# Design review: a nanobody against Pasteurellaceae acylphosphatase

Target, acylphosphatase from Pasteurellaceae: MKVKKFAVYGRVQGVGFRYFTWKEACKIGLTGWVKNLSDGSVLVIAKGSEEQLTQLYQWLQRGSPSAEVKQVIMEDYPDNESFHDFSVRRT

Starting nanobody, numbered sequentially along the chain: QLQLVESGGGLVQAGGSLRLSCTASGSGYDMGWFRQGPGKEREFVAVISDDGGITYYVDSVKGRFTISRDNAKNTLYLQMNSLKSEDTAVYYCAAFLYTGRLTVYWGKGTRVTVSS

Predicted complex (target, then binder):
């Protein structure tokens, strides 16, 4: 199990991105969270196997139905937090 | 494929209410509403899970709009209250199918005009 951070850039807010990311993460079996950042990007923190995290990375390249994803940056993230589900965060 | 037919659009005064409907030719989909205002990109409004248990709204409509569905009739609803001129748009019904990758089906849209 690993924890990764995904920074998603493009036209990715106001397009349902957080809901569809949540739906996809649950389908894959990941835990973690997704939120909007003030710079217009979307931040995803996810915990799972390398295979599960790769599936999420590939999905994020397209994103929600109305999104225009320009870039997804995936990085290692500290495993300091216990996750019991995948959630959408507001702030 | 899946057919989506919206209805209920029209002209309404600011502060008024409208209820949109969307009838689907099939079942088993998460469904939602998007809208496109004059000169704008299509934006997300609301989504509801296939069983109706989970809903999610864009912040600008929260507390004013309510998404719901009647699965016996394969019909999606959007109750729009406290309408503002900013809500003027063509409203599109959407259905989402998760079978390995996300497939989206779109309706033709129904026009809502909010006059001040």
């Amino acid at each position: 199990m690993k924890v990764k951070k995904f920074a998603v850039y493009g036209r990715v807010q106001g397009v349902g991105f957080r809901y569809f990311t949540w739906k996809e993460a649950c389908k894959i079996g990941l835990t973690g969270w997704v939120k909007n950042l003030s710079d217009g990007s979307v931040l995803v923190i996810a915990k799972g196997s390398e295979e599960q995290l790769t599936q999420l990375y590939q999905w994020l390249q397209r994103g929600s139905p109305s999104a225009e994803v320009k870039q997804v940056i995936m990085e290692d993230y500290p495993d300091n937090e216990s996750f019991h589900d995948f959630s959408v965060r507001r702030t | 494929q899946l057919q989506l037919v919206e209805s209920g659009g029209g002209l309404v005064q600011a502060g008024g209410s409208l209820r949109l409907s969307c009838t689907a030719s099939g079942s088993g989909y998460d469904m939602g509403w998007f809208r496109q205002g004059p000169g704008k990109e299509r934006e997300f409004v609301a989504v509801i899970s296939d069983d109706g248990g989970i809903t999610y709204y864009v912040d600008s409509v929260k507390g004013r709009f309510t998404i719901s569905r009647d699965n016996a009739k394969n019909t999606l609803y959007l109750q729009m209250n406290s309408l503002k001129s900013e809500d003027t748009a063509v409203y599109y019904c959407a259905a989402f199918l998760y079978t390995g990758r996300l497939t989206v089906y779109w309706g033709k849209g129904t026009r809502v005009t909010v006059s001040s």

Every structure and effect on binding reported here comes from computation rather than experiment.

## Binder position 101 and the contact with target Tyr19

Consider Arg101→Leu, which is predicted to leave binding about the same. Arginine only grazes target Lys27, and leucine only grazes target Arg62, so neither seems to contribute much. The starting nanobody remains the best design so far.

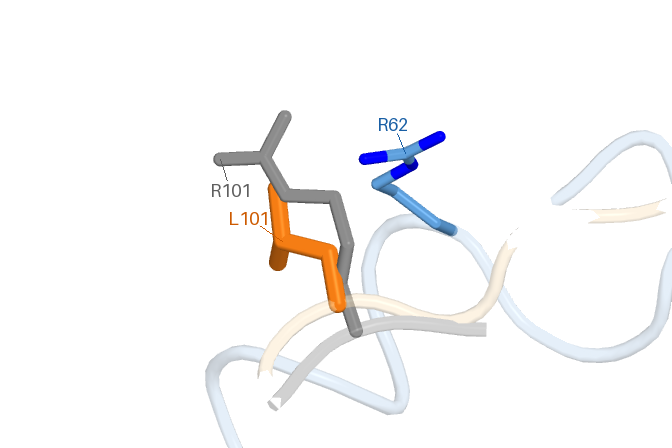
Arg101→Leu beside target Arg62, with the old side chain gray, the new one orange and the target's residues blue. Only one of the repeated predictions is pictured each time, with dashes for its possible hydrogen bonds; some don't hold up in repeat predictions, and the text doesn't count them.

Predicted affinity following Val47→Met + Thr99→Tyr + Gly100→Trp turns out lower. Binder Val47 rests against target Tyr19, while Thr99 and Gly100 skim target Lys27. All three replacements are larger and may crowd the interface, but the variant has no reliable bound structure to show this.

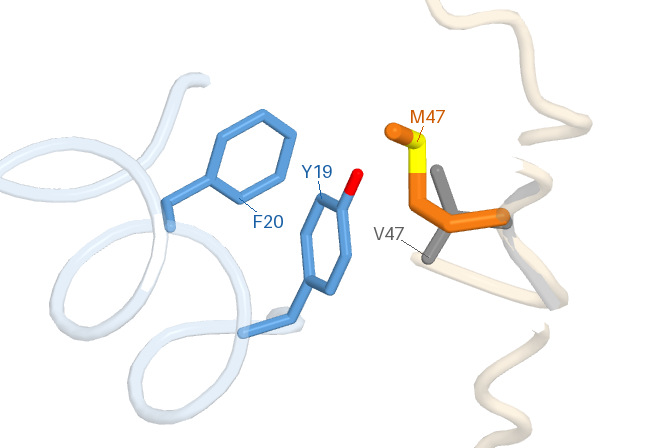
Val47→Met with target Tyr19 and Phe20.

From what the model says, Val47→Tyr likely diminishes binding greatly. The complex can no longer be placed with confidence. Valine offers a compact nonpolar surface to the ring of target Tyr19, and a second ring may not fit there.

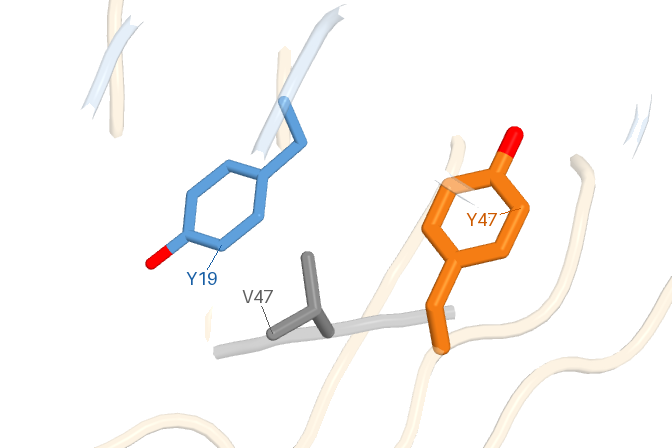
Val47→Tyr beside target Tyr19.

## The target helix from Tyr19 to Lys23

For Phe96→Val, the computed verdict is neutral, and phenylalanine stays. It lies against target Phe20 and Pro65, whereas valine reaches only Phe20. A smaller hydrophobic side chain apparently suffices, and this position's contact with Pro65 looks dispensable.

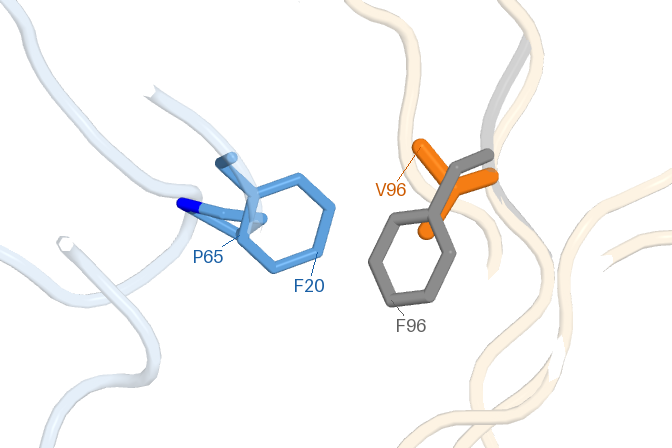
Phe96→Val with target Phe20 and Pro65.

The Asp30→Glu + Ser49→Asp + Tyr56→Arg variant is a weaker predicted binder than the best design so far. Binder Asp30 hydrogen-bonds to target Tyr19 and forms a salt bridge with Lys23, while binder Ser49 brushes Tyr19. Binder Tyr56 hydrogen-bonds to target Arg18 and leans on Tyr19 and Val88. Lengthening the acid and adding two charges could disturb this cluster, though the new arrangement is uncertain.

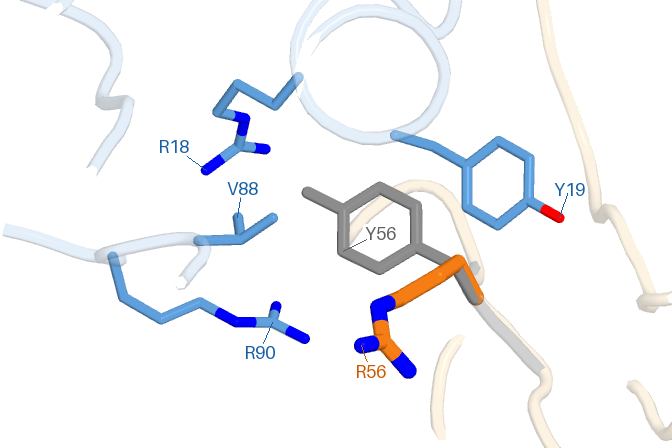
Tyr56→Arg, laid onto the earlier design's pose, with target Arg18, Tyr19, Val88 and Arg90.

When you put Val47→Met + Ile54→Glu + Tyr56→Glu into the binder, modelled affinity falls. The original residues cover target Tyr19, Trp22 and Val88, with binder Ile54 supplying the Trp22 contact. Carboxylates are costly to bury against such surfaces, but no dependable structure emerges, and the loss cannot be assigned to one substitution.

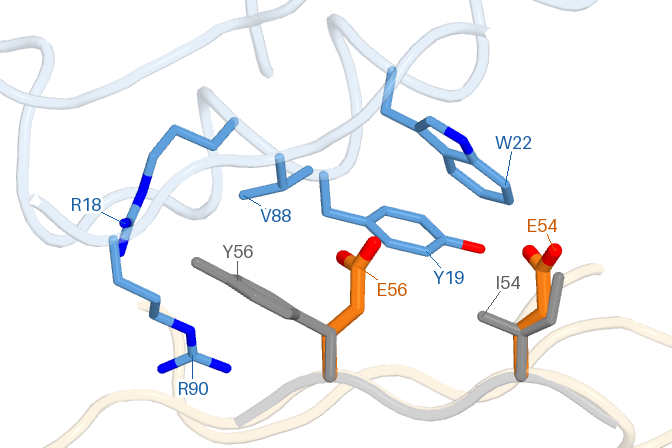
Tyr56→Glu + Ile54→Glu, laid onto the earlier design's pose, with target Arg18, Tyr19, Trp22, Val88 and Arg90.

## The binder loop facing target Lys27, Phe20 and Pro65

Consider Asp50→Ser + Gly100→Pro + Arg101→Leu, which greatly improves predicted binding and becomes the best design so far. Where Gly100 only skims target Lys27, the backbones of binder Pro100 and Tyr98 now both hydrogen-bond to it. Neither Ser50 nor Leu101 keeps a steady hold on the target.

Proline restricts the backbone and may settle the loop in a useful shape. Arg101→Leu is neutral alone, but the proline is never separated from Asp50→Ser, so the gain belongs to the set.

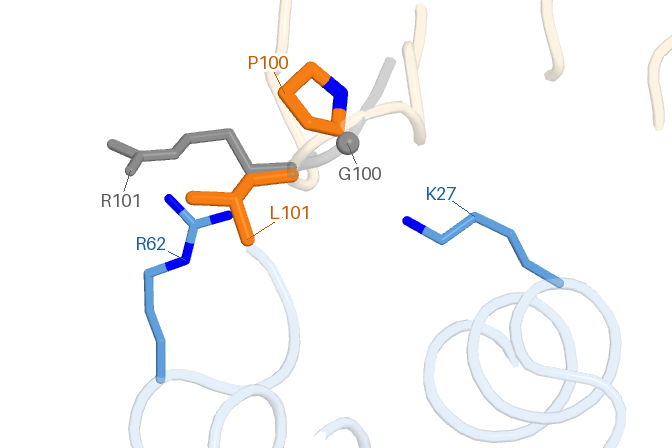
Gly100→Pro + Arg101→Leu with target Lys27 and Arg62.

Computed affinity following Thr99→Gln turns out essentially unchanged. The longer glutamine lies against target Lys27, which threonine scarcely reaches. That extra contact brings no evident benefit, and Thr99 stays.

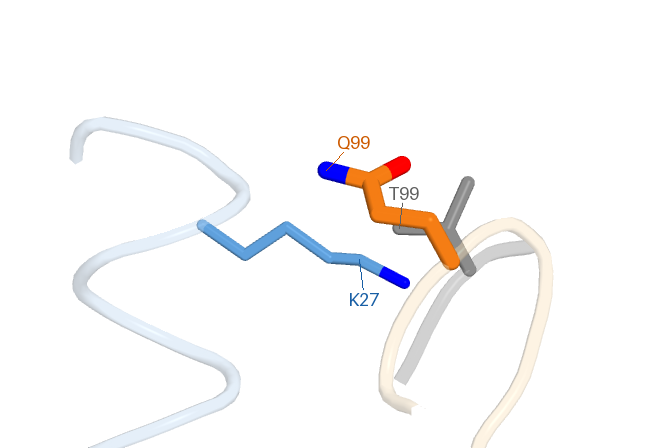
Thr99→Gln beside target Lys27.

According to the model, Phe96→Pro likely weakens binding sharply. Position 96 leaves target Phe20, and binder Tyr98 and Pro100 lose their backbone bonds to target Lys27. New contacts from binder Phe34, Phe44 and Leu97 to target Ser66, Gly14 and Phe20, respectively, do not compensate. Since valine is tolerated here, proline probably distorts the loop in addition to removing a hydrophobic contact.

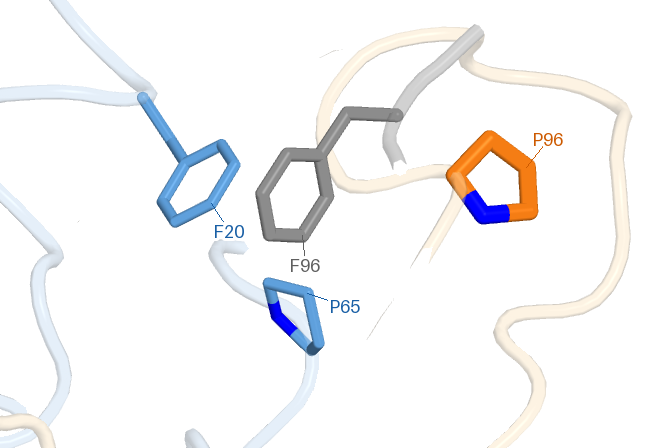
Phe96→Pro with target Phe20 and Pro65.

For Val47→Ile + Leu102→Val + Val104→Met, the predicted verdict is a large loss. Binder Leu102 and Val104 both rest on target Pro65. Shortening one and lengthening the other may spoil that fit, as may extra bulk beside target Tyr19, but the modelled complex is too uncertain to tell.

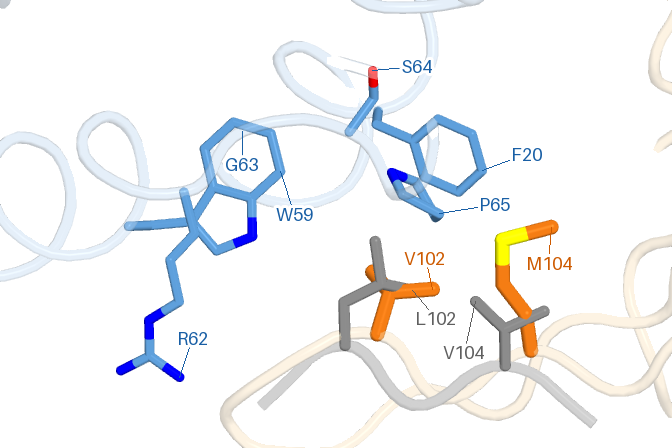
Leu102→Val + Val104→Met with target Phe20, Trp59 and Arg62 through Pro65.

The Phe96→Asn + Tyr98→Phe + Leu101→Tyr variant is expected to bind far more weakly than the best design so far. Binder Phe96 and Tyr98 both meet target Phe20, while Leu101 has no steady partner. Putting polar asparagine against that ring is a plausible cause, although it is not tested alone and no trustworthy pose results.

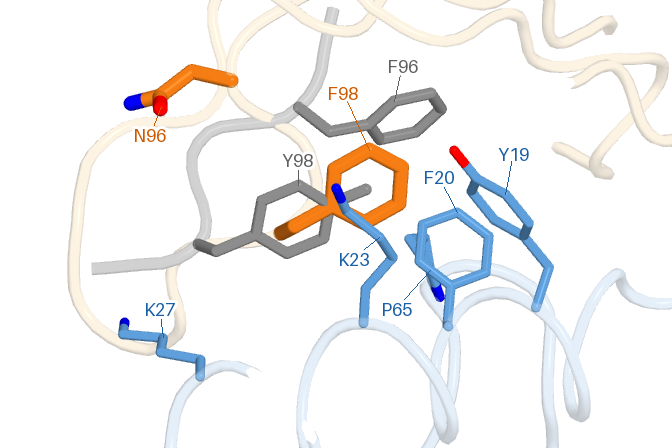
Tyr98→Phe + Phe96→Asn with target Tyr19, Phe20, Lys23, Lys27 and Pro65.

## Polar and aromatic contacts around target Tyr19 and Lys23

When you put Asp30→Met into the binder, predicted affinity falls steeply. Methionine can reproduce neither the salt bridge to target Lys23 nor aspartate's hydrogen bond to target Tyr19. The variant has no convincing placement, but as a single substitution it suggests that these polar contacts matter.

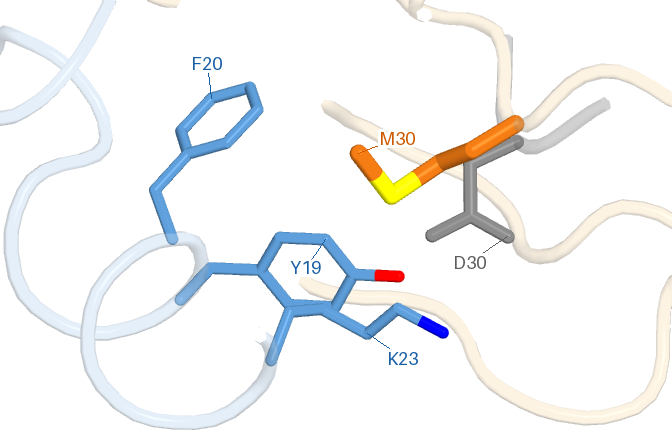
Asp30→Met with target Tyr19, Phe20 and Lys23.

Consider Val47→Ile + Tyr56→Gln + Leu101→Arg, which makes modelled binding much worse. Binder Ile47 reaches target Phe20 as well as Tyr19. Gln56 keeps contact with target Tyr19 and hydrogen-bonds to its backbone, but gives up target Val88. Arg101 brings a positive charge close to target Arg62. Lost packing and repulsion may outweigh the added contacts.

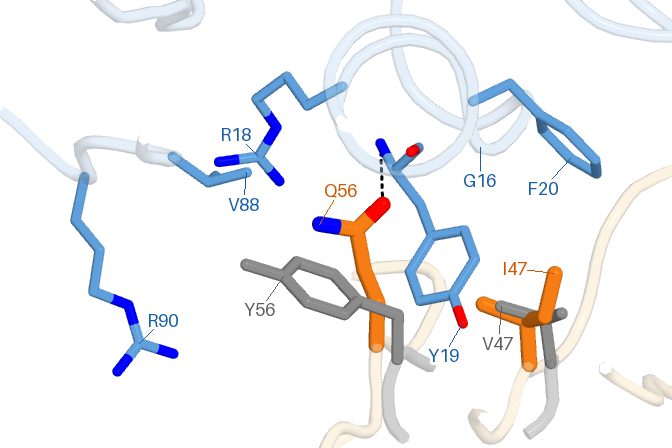
Tyr56→Gln + Val47→Ile with target Gly16, Arg18, Tyr19, Phe20, Val88 and Arg90.

Expected affinity following Ile54→Tyr + Tyr56→Phe + Pro100→Tyr turns out about the same, so the set is not kept. Binder Tyr54 still covers target Tyr19 and Trp22, and Phe56 lies against target Arg18, Tyr19 and Arg90. Tyr100 only grazes target Gln55 and Trp59. The backbone bonds to target Lys27 disappear, while binder Arg42 gains one to target Ser66. Gains and losses may cancel, and in this combination Pro100 is replaceable.

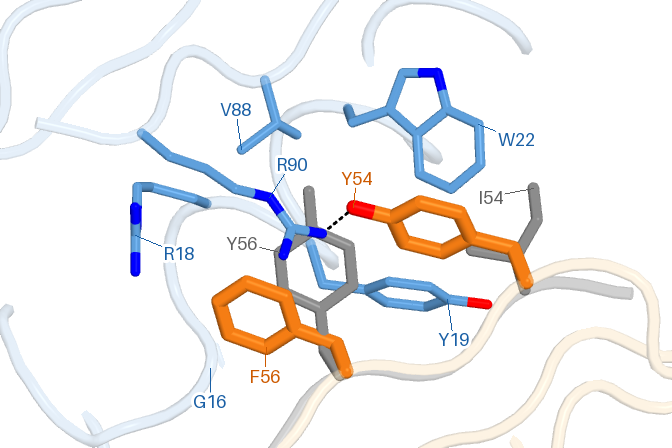
Tyr56→Phe + Ile54→Tyr with target Gly16, Arg18, Tyr19, Trp22, Val88 and Arg90.

The model indicates that Asp30→Asn + Ile54→Val + Val104→Lys likely diminishes binding greatly. Asparagine removes the charge paired with target Lys23, valine offers less surface to target Tyr19 and Trp22, and lysine replaces a nonpolar partner of target Pro65. Any of these could contribute, and the bound geometry is unresolved.

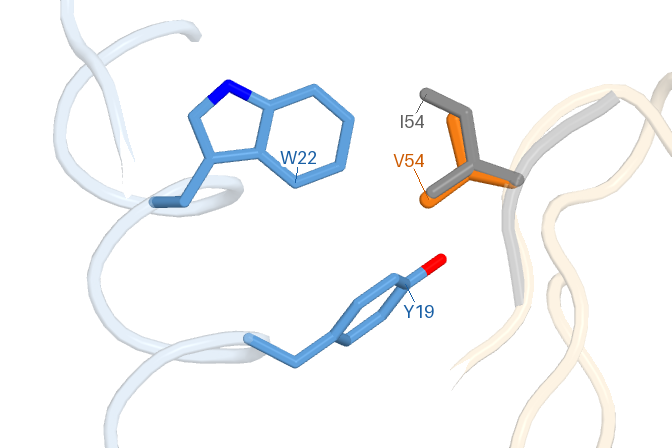
Ile54→Val, laid onto the earlier design's pose, with target Tyr19 and Trp22.

For Tyr98→Phe, the computed verdict is a gain, making this the best design so far. The ring keeps target Phe20 and Lys23 and now also meets Glu24. Binder positions 98 and 100 lose their backbone bonds to target Lys27, while new ones join binder Arg42 and Phe44 to target Ser66, and binder Ser49 to target Tyr19.

Removing the hydroxyl may let the nanobody seat differently. The earlier loss involving this substitution therefore probably stems from its companions at positions 96 and 101.

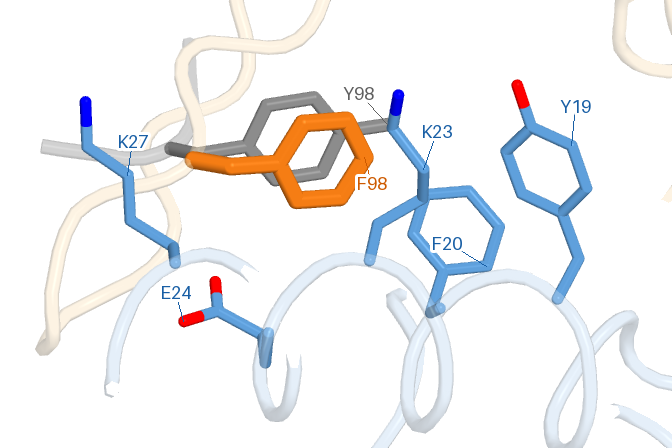
Tyr98→Phe with target Tyr19, Phe20, Lys23, Glu24 and Lys27.

## Binder positions 47 to 56 against target Tyr19 and Trp22

The Ile54→Leu variant is a weaker predicted binder than the best design so far. Leucine keeps target Trp22 but loses Tyr19, and binder Phe98 parts from target Glu24. The two side chains are the same size, so the difference probably lies in where they branch.

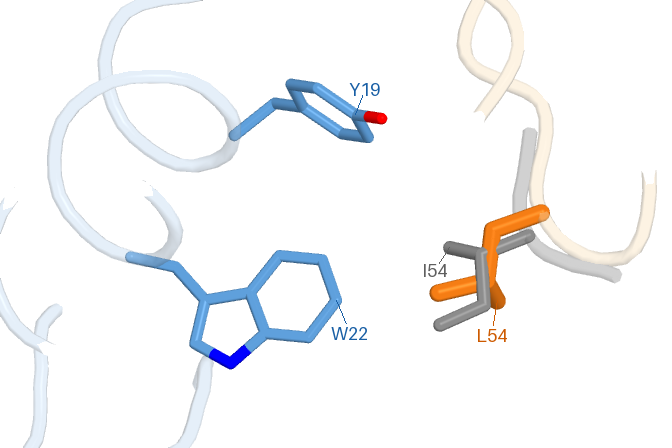
Ile54→Leu with target Tyr19 and Trp22.

When you put Asp30→Phe + Ile48→Pro + Tyr56→Phe into the binder, computed affinity drops sharply. Binder Phe30 touches target Lys23 but lacks aspartate's polar bonds. Phe56 retains target Tyr19 and Val88 and adds Trp22. Pro48 gives up only a faint contact with target Tyr19, though it may disturb the nanobody framework.

Farther away, binder Glu41 trades its salt bridge with target Arg11 for simple packing, and Arg42 loses its bond to target Ser66. Binder Phe34 shifts from target Pro65 to Phe20, and Phe44 gains a backbone bond to target Gly14. These scattered changes single out no one substitution.

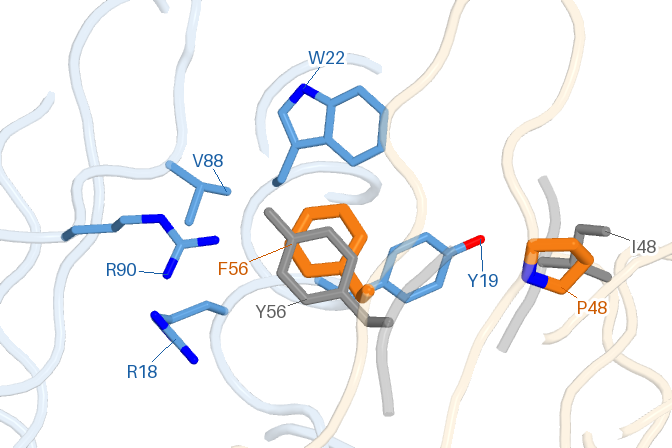
Tyr56→Phe + Ile48→Pro with target Arg18, Tyr19, Trp22, Val88 and Arg90.

Consider Val47→Lys, which is predicted to worsen binding greatly. A long, charged side chain replaces the small nonpolar partner of target Tyr19, and no credible pose remains. Together with the tyrosine result, this suggests a site with little spare room.

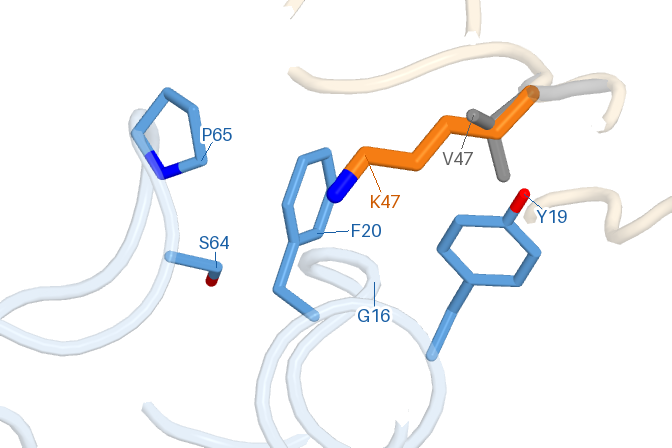
Val47→Lys, laid onto the earlier design's pose, with target Gly16, Tyr19, Phe20, Ser64 and Pro65.

## The whole interface

The best design overall carries Asp50→Ser + Tyr98→Phe + Gly100→Pro + Arg101→Leu. Its interface is modelled with confidence, and it is predicted to bind far better than the starting nanobody.

Final sequence: QLQLVESGGGLVQAGGSLRLSCTASGSGYDMGWFRQGPGKEREFVAVISSDGGITYYVDSVKGRFTISRDNAKNTLYLQMNSLKSEDTAVYYCAAFLFTPLLTVYWGKGTRVTVSS

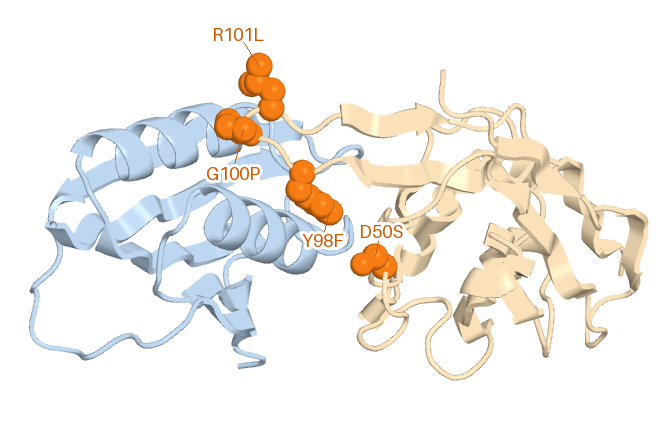
The final complex, with the target pale blue, the binder pale orange and side chains that differ from the start as orange spheres.

The predictions favor a binder that covers the target helix at Tyr19, Phe20 and Trp22 with closely fitted hydrophobic side chains and pairs target Lys23 with Asp30. On the binder, they favor compact valine at 47, a nonpolar side chain at 96 and phenylalanine at 98. Position 54 does best spanning target Tyr19 and Trp22, as isoleucine does.

Evidence from combined substitutions is less direct, but supports an aromatic ring at 56, Leu102 and Val104 against target Pro65, and keeping Ser50, Pro100 and Leu101 together. Backbone bonds to target Lys27 appear optional, since the best design has bonds to target Ser66 and Tyr19 instead.

The predictions disfavor removing the charge at 30, adding bulk or charge at 47, leucine at 54 and proline at 96. More tentatively, they also argue against charged side chains at 54, 56 and 104.